Target, a cupin domain-containing protein from unclassified Pseudoxanthomonas (possibly one domain of it): MHRNVFLAAGALAIAVSVSSSAQDLVKTAGSGAKVILENDQVRVIELTVAPGKSTGTHTHGDHIIYFLTPGEALLTGPGKKPERRNIPQGHIEWASPVTHDTVNAGSAETRTLIIELKKPES

Starting binder, an antibody Fv given as heavy chain (VH) and light chain (VL): VH: EVKLEESGGGLVQPGGSMKLSCVASGITLSTAESSWVRQSPEKGLEWVAEIDKKSKGSATHYAASVKGRFTISRDDSKSSVYLQMNNLRPEDTGIYYCTTVDDGPDSGDYWGQGTSLTVSS VL: DIVLTQSPASLAVSLGQRATISCRASESINLGGLHVLNWFQQRPGQPPKLLIYAVSNLQSGVPARFSGSGSGTDFSLNIHPMEEDDTAMYFCQQGVGDTTTFGGGTKLEIK

This is the structural model for those sequences.
């Protein structure tokens, strides 16, 4: 169950009807996250982040990240210290499940593909 | 459920040594950042040491007040974090908490119940 | 090290009213638009518990009556409405510098 999201003050705490504990990137990044392919095995998201903006705190399972642009990112999450990454264009990496927020700390818009692997049902 | 259980505290004389242990269950320590935080009435909460996850080389960092005297370590096979404390001083007195920050999808900040250390003659 | 100064040291608030706790950093903790300023609650006899991370984000399971705000060097924790379970020590904590530091704590209790 994918859950949202930014919690608004007071009123949304009373109306906890739509949310789960994990937050989905498509929801937290809003118009910056576009699902470009999805089937029973993968979901591919094209992610665009403007300078100084973030994805919002979200959760991934196992996934692959492919960087369409170079970028400078600050990664953080609940209780975490900031981690700075400078990534060249064309970099690809495997990533384990994580809950984090990613800030574009660079001066240019970034674009990445997030390829989420769907776990077999157990 | 994640559980952290500290042990090894007690009474020790100034200049002495003590080793604290923290046993974790429900979490994989090699993929988590682990720390020791101490608390005393005089100084409140004070971060003491940390050890990064294995993918970051298990790098260690220390508060200036303990650097050179304390050593944090992790044994992944025993699911344990340790704090070796040498040349202890009265100002090291306090409750020592083991803490972890998990990178997993249910990312959380976990704390043990603490173990008490008293450095006094 | 970045020194965090909390005020007040002690605060008594009537049930249902608003409690506000301030945390001031000795230097800006802005890192590329990110402020890693966290708030912890410590109830009597318990270890600290993370309430709010990165200024205004509620940790999972924390009621919406808790909120955080601020930027640069000035930050606040707000509790509204105050409830009996909120009697505790509250600590701010920064994680942007080379070392982690905590504020001195604020004791909050029911008036």
């Amino acid at each position: 169950m994918h859950r949202n999201v930014f919690l608004a003050a007071g009123a949304l705490a009373i109306a906890v009807s739509v949310s789960s504990s994990a937050q989905d990137l498509v929801k937290t990044a809003g118009s910056g996250a576009k699902v470009i392919l999805e089937n029973d095995q993968v979901r591919v998201i094209e992610l665009t982040v403007a300078p100084g903006k973030s994805t919002g705190t979200h959760t991934h399972g196992d996934h692959i990240i492919y960087f369409l642009t170079p970028g400078e990112a600050l990664l953080t999450g609940p209780g975490k210290k900031p981690e700075r990454r400078n990534i060249p264009q064309g970099h690809i990496e495997w990533a384990s499940p994580v809950t984090h927020d990613t800030v574009n700390a660079g001066s240019a818009e970034t674009r990445t593909l997030i390829i989420e692997l769907k776990k077999p049902e157990s | 459920e994640v559980k952290l259980e500290e042990s090894g505290g007690g009474l020790v004389q100034p200049g002495g040594s003590m080793k604290l242990s923290c046993v974790a269950s429900g979490i994989t320590l090699s993929t988590a950042e682990s720390s020791w935080v101490r608390q005393s009435p005089e100084k409140g909460l004070e971060w003491v040491a940390e050890i990064d996850k294995k993918s970051k080389g298990s790098a260690t960092h220390y508060a200036a007040s303990v650097k050179g005297r304390f050593t944090i370590s992790r044994d992944d096979s025993k699911s344990s974090v340790y704090l070796q404390m040498n040349n202890l001083r009265p100002e090291d007195t306090g409750i020592y908490y083991c803490t972890t920050v998990d990178d997993g999808p249910d990312s959380g900040d976990y704390w043990g119940q603490g173990t008490s250390l008293t450095v006094s003659s | 090290d970045i020194v965090l100064t909390q005020s007040p040291a002690s605060l008594a608030v009537s049930l249902g009213q608003r409690a506000t706790i301030s945390c001031r950093a000795s230097e800006s903790i802005n890192l590329g638009g990110l402020h890693v300023l966290n708030w912890f609650q410590q109830r009597p006899g318990q270890p600290p518990k993370l309430l709010i991370y990165a200024v205004s984000n509620l940790q999972s399971g924390v009621p919406a009556r808790f909120s955080g705000s601020g930027s640069g060097t000035d930050f606040s924790l707000n509790i509204h409405p105050m409830e009996e379970d909120d009697t505790a020590m509250y600590f701010c904590q920064q994680g942007v510098g080379d070392t982690t530091t905590f504020g001195g704590g604020t004791k909050l209790e029911i008036k």

Cupins are a large family of proteins built on a small β-barrel. Residues are numbered sequentially along each chain as shown, not by an antibody scheme. Structures and outcomes alike are computed here; nothing has been measured, and whether any of these antibodies really binds is unknown.

In the starting model, the antibody covers a patch of the target that mixes charge with greasy surface. Heavy Glu50 forms a salt bridge with target Lys81, heavy Asp103 with target Lys80, and heavy Lys56 with target Glu83. Heavy Val101 lies against target Gly79 and Lys80, while heavy Pro105 packs on target Pro97 and uses its backbone to hydrogen bond with target Thr99. The light chain supplies mostly nonpolar contacts: Leu31, Leu34 and Val36 cover target Leu74, Thr76 and Pro82, and Leu50 and Tyr53 rest on target Gly77 and Pro78.

Each variant below is compared with the baseline, meaning the best design so far.

### Variant 1: heavy E33R, light L34D

Heavy Glu33, in CDR-H1, only grazes target Lys81. Light Leu34, in CDR-L1, packs on target Leu74, Thr76 and Pro82. The mutations make the first residue basic and the second acidic.

Predicted affinity for the E33R and L34D variant goes down, so the baseline stays as it is. The model finds no reliable placement for either new side chain. A likely reason is charge: Arg33 would face a lysine, and Asp34 would put a charge where leucine met nonpolar surface.

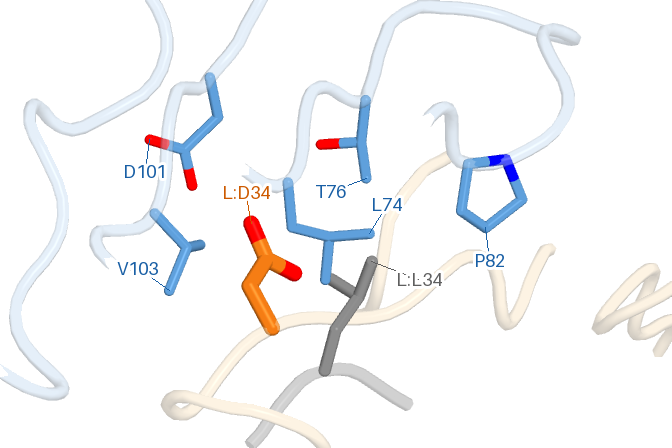
Light L34D in close-up, with the old side chain in gray, the new one in orange and target residues Leu74, Thr76, Pro82, Asp101 and Val103 in blue. Throughout, dashed lines are the polar contacts of just the one model drawn; the discussion ignores those that don't recur across predictions.

### Variant 2: light L31D, light G95I

Light Leu31, in CDR-L1, packs on target Leu74 and Pro82. Light Gly95, in CDR-L3, has only slight contact with target Lys81 and Pro82.

Grafting L31D and G95I onto the baseline is predicted to improve its grip on the target, and both mutations are carried forward. Asp31 still packs on target Leu74 and adds a salt bridge with target Arg84, while Ile95 packs on target Lys81 and Pro82. Heavy Asp52 and light Asp98 also gain salt bridges with target Lys81. The gain plausibly comes from matching acids to basic residues and from added nonpolar cover, though the two mutations are not separated.

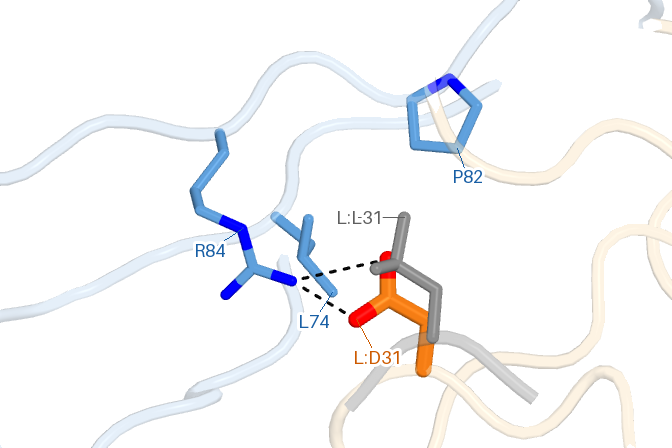
Light L31D beside target residues Leu74, Pro82 and Arg84.

### Variant 3: heavy D103Y, light G32Q

Heavy Asp103, in CDR-H3, holds its salt bridge with target Lys80. Light Gly32, in CDR-L1, lies close to target Leu74, Val103 and Ala105 without packing firmly on them.

Let's talk about D103Y with G32Q: the pair is predicted to hurt binding, and neither mutation is kept. Tyr103 packs on target Lys80 but cannot replace the salt bridge. Gln32 makes only loose contacts, the pose shifts, and light Asp31 no longer packs on target Leu74. The lost charge pair may account for part of the drop.

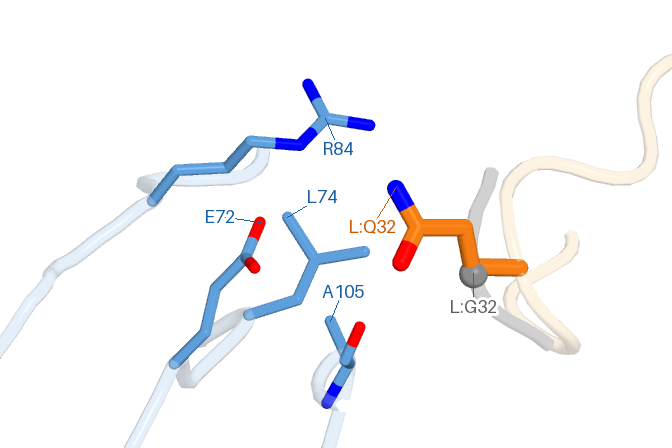
Light G32Q beside target residues Glu72, Leu74, Arg84 and Ala105.

### Variant 4: heavy G104S, light G32L

Heavy Gly104, in CDR-H3, lightly touches target Pro97, Val98 and Thr99. Light Gly32 is again the glycine near target Leu74 and Ala105, this time replaced by leucine.

Modelled in complex with the target, the G104S and G32L variant is seemingly a stronger binder, and it becomes the baseline. Leu32 packs on target Leu74 and Ala105, and light Asn57 now packs on target Thr57. Ser104 has no lasting contact, and light Leu50 loses its packing on target Pro78. Leucine's nonpolar side chain suits its new neighbors, which probably helps.

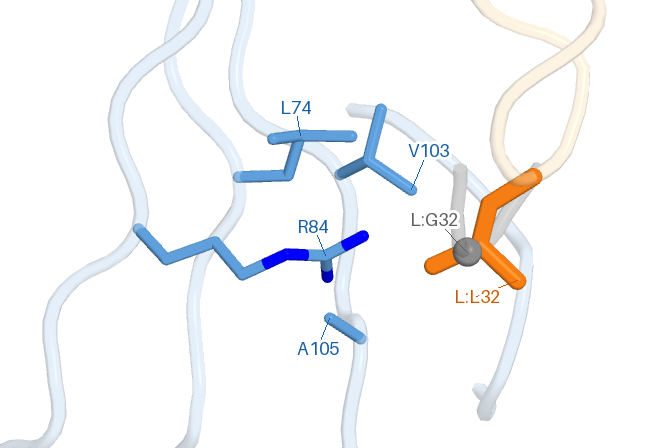
Light G32L beside target residues Leu74, Arg84, Val103 and Ala105.

### Variant 5: heavy E33Q, heavy D103Y, light L34F

Heavy Glu33 still only brushes target Lys81, heavy Asp103 pairs with target Lys80, and light Leu34 packs on target Leu74, Thr76 and Pro82. The mutations remove two acids and enlarge a nonpolar residue.

The E33Q, D103Y and L34F variant is predicted to be a far weaker binder than the baseline, which is unchanged. None of the three new side chains is placed reliably, so the contacts cannot show which does the harm. Losing two negative charges opposite lysines is one plausible cause.

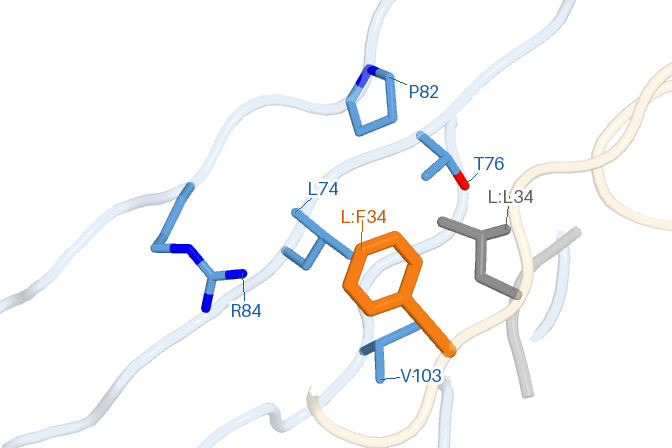
Light L34F beside target residues Leu74, Thr76, Pro82, Arg84 and Val103.

### Variant 6: heavy D109L, light N30D, light Y53W

Heavy Asp109, in CDR-H3, and light Asn30, in CDR-L1, have no steady contact with the target. Light Tyr53, a framework residue, packs on target Thr57, Gly77 and Pro78.

Predicted affinity for the D109L, N30D and Y53W variant goes up, and all three mutations join the baseline. Trp53 keeps tyrosine's contacts and extends them to target Thr76, Thr99 and His100. Leu109 packs on target Gly79, while Asp30 still touches nothing steadily. Heavy Glu33 also gains a salt bridge with target Lys81. Tryptophan's larger aromatic surface is a likely contributor, but the trio is not dissected.

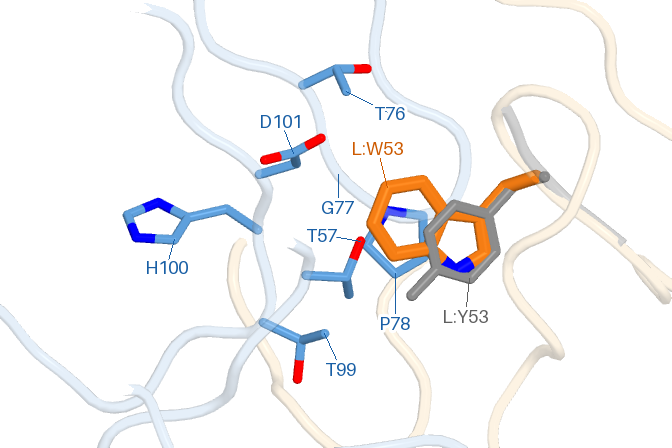
Light Y53W beside target residues Thr57, Thr76, Gly77, Pro78, Thr99, His100 and Asp101.

### Variant 7: heavy S107E, light I29V, light W53Y

Heavy Ser107, in CDR-H3, and light Ile29, in CDR-L1, make no steady target contact. Light Trp53 covers target Thr57, Thr76, Gly77, Pro78, Thr99 and His100, and here it returns to tyrosine.

Grafting S107E, I29V and W53Y onto the baseline is predicted to loosen its grip on the target by a large margin, so none is kept. Tyr53 loses target Thr76, Thr99 and His100. Glu107 merely grazes target Pro78, and Val29 touches nothing. The smaller aromatic surface at light 53 probably contributes.

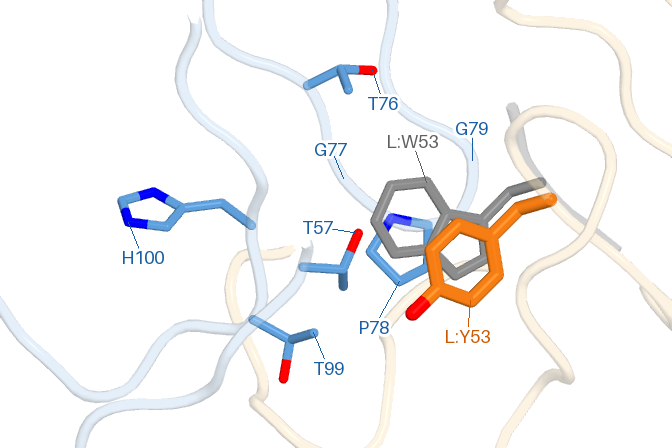
Light W53Y beside target residues Thr57, Thr76, Gly77, Pro78, Gly79, Thr99 and His100.

### Variant 8: heavy D103N, light L34Y, light L58R

Heavy Asp103 forms its salt bridge with target Lys80, light Leu34 packs on target Leu74 and Thr76, and light Leu58, in CDR-L2, has no steady contact.

Let's talk about D103N, L34Y and L58R: together they are predicted to hurt binding badly, and the baseline stands. Asn103 keeps only a hydrogen bond to target Lys80. Tyr34 bonds to and packs on target Thr76 and reaches target Asp101, but leaves target Leu74. Arg58 hydrogen bonds to target Ser20 through its backbone. Asparagine has no charge to offer the lysine, a likely part of the loss.

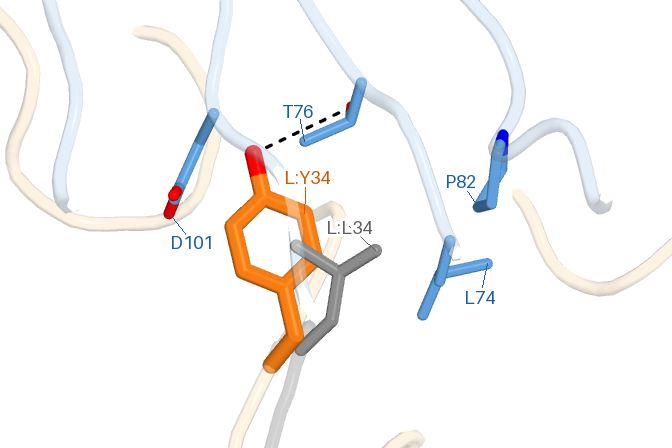
Light L34Y beside target residues Leu74, Thr76, Pro82 and Asp101.

### Variant 9: heavy D103Y, heavy D106I, light L58S

Heavy Asp103 again starts in its salt bridge with target Lys80. Heavy Asp106, in CDR-H3, and light Leu58 start without steady target contact.

Modelled in complex with the target, the D103Y, D106I and L58S variant is seemingly a much weaker binder, and the baseline does not change. Tyr103 packs on target Lys80, while Ile106 and Ser58 remain without steady contacts. As the other two sites touch nothing before or after, the missing negative charge at heavy 103 is the clearest suspect.

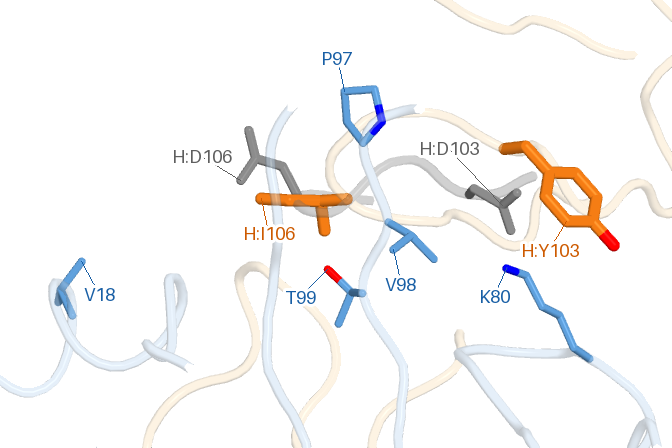
Heavy D103Y and D106I beside target residues Val18, Lys80, Pro97, Val98 and Thr99.

### Variant 10: heavy K56R, light W53Y

Heavy Lys56, in CDR-H2, packs on target Glu83 and forms a salt bridge with it. Light Trp53 has its broad contact across target Thr57, Thr76, Gly77, Pro78, Thr99 and His100.

The K56R and W53Y variant is predicted to be a weaker binder than the baseline, and neither mutation is carried forward. Arg56 reproduces lysine's contacts with target Glu83. Tyr53 again gives up target Thr76, Thr99 and His100, and heavy Glu33 loses its salt bridge with target Lys81. The reduced aromatic contact is a reasonable explanation, though not an isolated one.

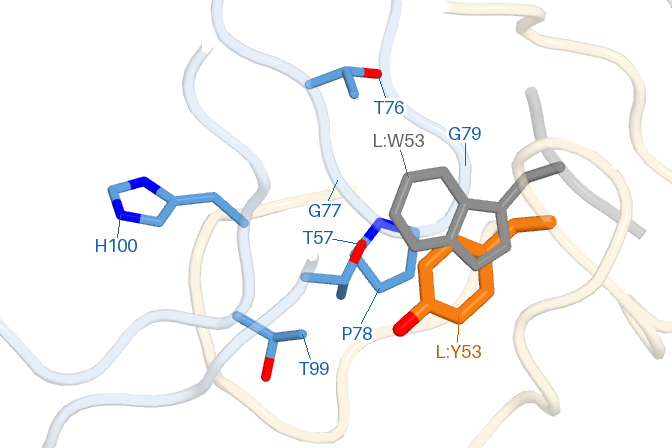
Light W53Y, from the variant that also carries heavy K56R, beside target residues Thr57, Thr76, Gly77, Pro78, Gly79, Thr99 and His100.

### Variant 11: light L32F, light W53H, light G97K

Light Leu32 packs on target Leu74 and Ala105, light Trp53 covers its wide patch, and light Gly97, in CDR-L3, just reaches target Lys81.

Predicted affinity for the L32F, W53H and G97K variant goes down sharply, and the baseline is retained. Phe32 keeps target Ala105 but not target Leu74. His53 hydrogen bonds to target Thr57 and still packs on target Gly77 and Pro78, yet covers less than tryptophan. Lys97 has no steady contact, and heavy Asp52 loses its salt bridge with target Lys81. A lysine added near that target lysine may repel it.

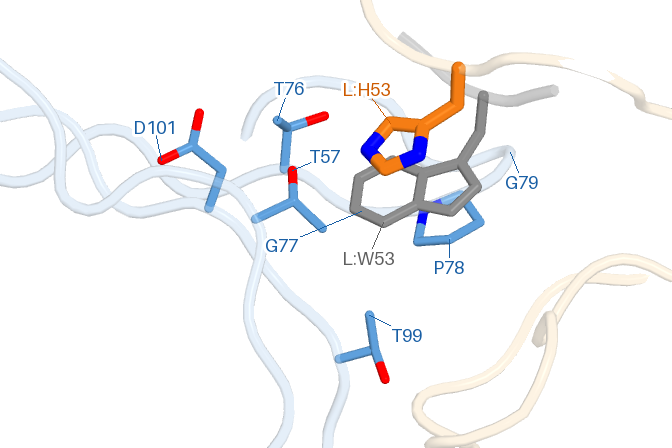
Light W53H beside target residues Thr57, Thr76, Gly77, Pro78, Gly79, Thr99 and Asp101.

### Variant 12: light D31L, light V36F

Light Asp31 packs on target Leu74 and forms a salt bridge with target Arg84. Light Val36, also in CDR-L1, packs on target Pro82.

Grafting D31L and V36F onto the baseline is predicted to loosen its grip on the target greatly, so both are dropped. Leu31 packs on target Leu74 and Pro82 but cannot pair with target Arg84. Phe36 spreads over target Thr76, Lys81 and Pro82, while heavy Asp52 loses its salt bridge with target Lys81. The extra nonpolar contact apparently does not repay the lost charge pairs.

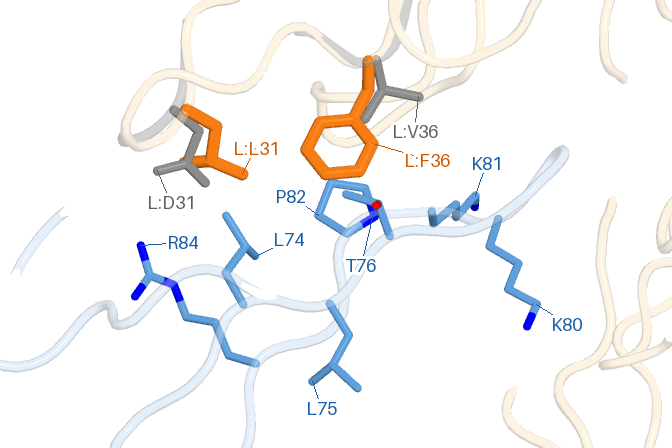
Light D31L and V36F, with the old binder laid onto the new pose, beside target residues Leu74, Leu75, Thr76, Lys80, Lys81, Pro82 and Arg84.

### Variant 13: heavy D102E, light L34V, light T99H

Heavy Asp102, in CDR-H3, barely reaches target Lys80. Light Leu34 packs on target Leu74 and Thr76, and light Thr99, in CDR-L3, has no steady target contact.

Let's talk about D102E, L34V and T99H: this trio is predicted to help binding, and it enters the baseline. Glu102 touches target Lys80 as lightly as before, Val34 packs on target Leu74 alone, and His99 remains without steady contact. The backbone of heavy Ser104 gains a hydrogen bond with the backbone of target Thr99. These changes do not clearly explain the improvement.

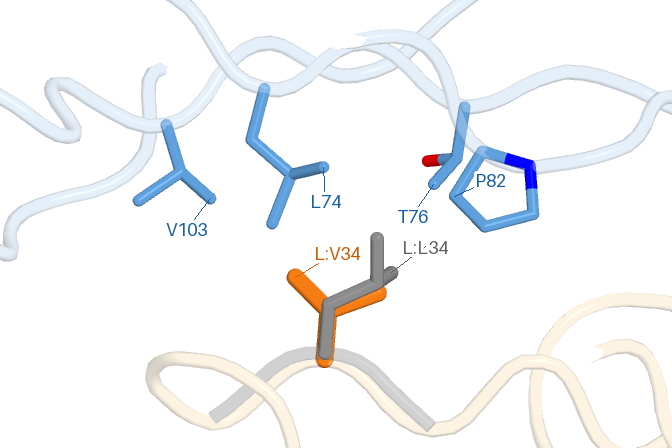
Light L34V beside target residues Leu74, Thr76, Pro82 and Val103.

### Variant 14: light L32V, light D98F

Light Leu32 packs on target Leu74, Val103 and Ala105. Light Asp98, in CDR-L3, forms a salt bridge with target Lys81.

Modelled in complex with the target, the L32V and D98F variant is seemingly no different as a binder, and the baseline is left as it is. Val32 keeps target Val103 and Ala105 but loses target Leu74, and Phe98 only skims target Lys81. Heavy Leu109 gains packing on target Gly79, which might offset some of the loss.

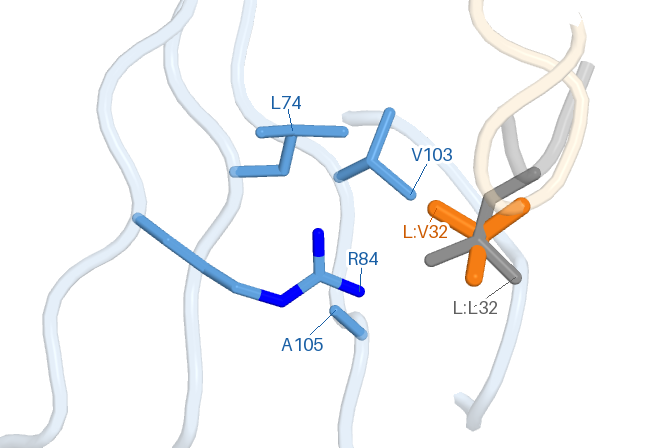
Light L32V beside target residues Leu74, Arg84, Val103 and Ala105.

### Variant 15: light L32E, light G97W

Light Leu32 has the same three nonpolar contacts, with target Leu74, Val103 and Ala105. Light Gly97 lies at the edge of target Lys81.

The L32E and G97W variant is predicted to be a weaker binder than the baseline, which remains in place. Glu32 forms a salt bridge with target Arg84 and packs on target Ala105, but gives up target Leu74 and Val103. Trp97 adds no firm contact. Since light Asp31 already pairs with target Arg84, a second acid may add little there while costing nonpolar contact.

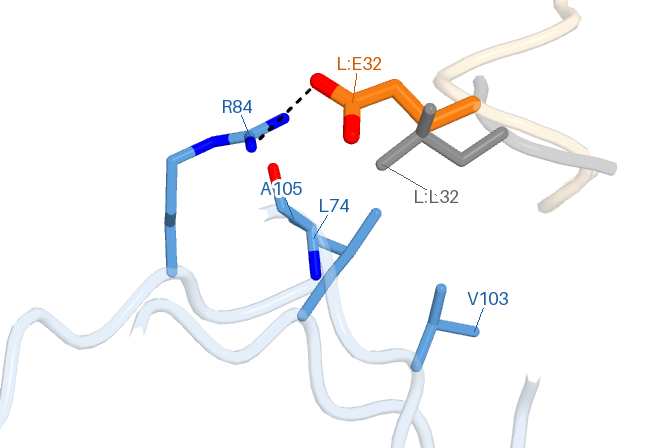
Light L32E beside target residues Leu74, Arg84, Val103 and Ala105.

### Variant 16: light D31P, light N57G, light D98N

Light Asp31 pairs with target Arg84 and packs on target Leu74. Light Asn57, in CDR-L2, hydrogen bonds to and packs on target Thr57, and light Asp98 forms its salt bridge with target Lys81.

Predicted affinity for the D31P, N57G and D98N variant goes down by a wide margin, and none of the three is kept. Pro31 scarcely meets target Leu74, Gly57 has no steady contact, and Asn98 retains only a hydrogen bond to target Lys81. Light Leu32 and Val34 also lose their packing on target Leu74. Two lost negative charges near basic residues probably matter, alongside the lost contacts.

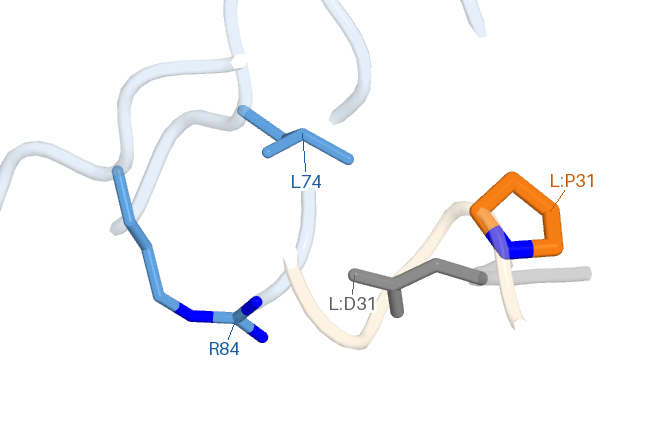
Light D31P beside target residues Leu74 and Arg84.

### The final design

The best design overall is the variant carrying D102E, L34V and T99H on top of the earlier accepted mutations. It is predicted to bind far more strongly than the starting antibody.

Final binder, heavy chain then light chain: VH: EVKLEESGGGLVQPGGSMKLSCVASGITLSTAESSWVRQSPEKGLEWVAEIDKKSKGSATHYAASVKGRFTISRDDSKSSVYLQMNNLRPEDTGIYYCTTVEDSPDSGLYWGQGTSLTVSS VL: DIVLTQSPASLAVSLGQRATISCRASESIDDLGVHVLNWFQQRPGQPPKLLIWAVSNLQSGVPARFSGSGSGTDFSLNIHPMEEDDTAMYFCQQIVGDHTTFGGGTKLEIK

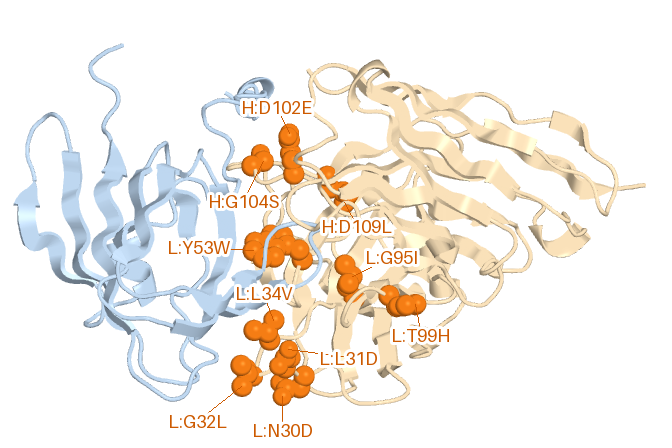
The whole final complex, with the target in pale blue, the binder in pale orange and the side chains that differ from the start as orange spheres.

### What this target wants from a binder

The predictions favor acids facing the target's basic residues. Heavy Asp103 opposite target Lys80 is the most consistent case: every variant with tyrosine or asparagine there is predicted to be weaker, though always alongside other mutations. Heavy Glu33, Glu50 and Asp52 gather around target Lys81, and light Asp31 serves target Arg84. Light Asp98 also pairs with target Lys81, but its value is less certain, because a variant with phenylalanine there holds level. Heavy Lys56 answers target Glu83; arginine makes the same contacts, so its own effect remains unclear.

Between these charges, the predictions favor fitted nonpolar side chains. Light 32 suits leucine, with valine perhaps close behind; glutamine, phenylalanine and glutamate all appear in weaker variants. Light 34 suits leucine or valine, whereas aspartate, phenylalanine and tyrosine accompany losses. Light Ile95 and Val36 cover target Pro82. At light 53, a broad aromatic residue is favored, with tryptophan ahead of tyrosine and histidine.

What to avoid, on these predictions, is trading an acid beside target Lys80 or Arg84 for a neutral residue, even one that packs well, or placing a charge against target Leu74. Most mutations were tested in groups, so these remain working preferences rather than proven rules.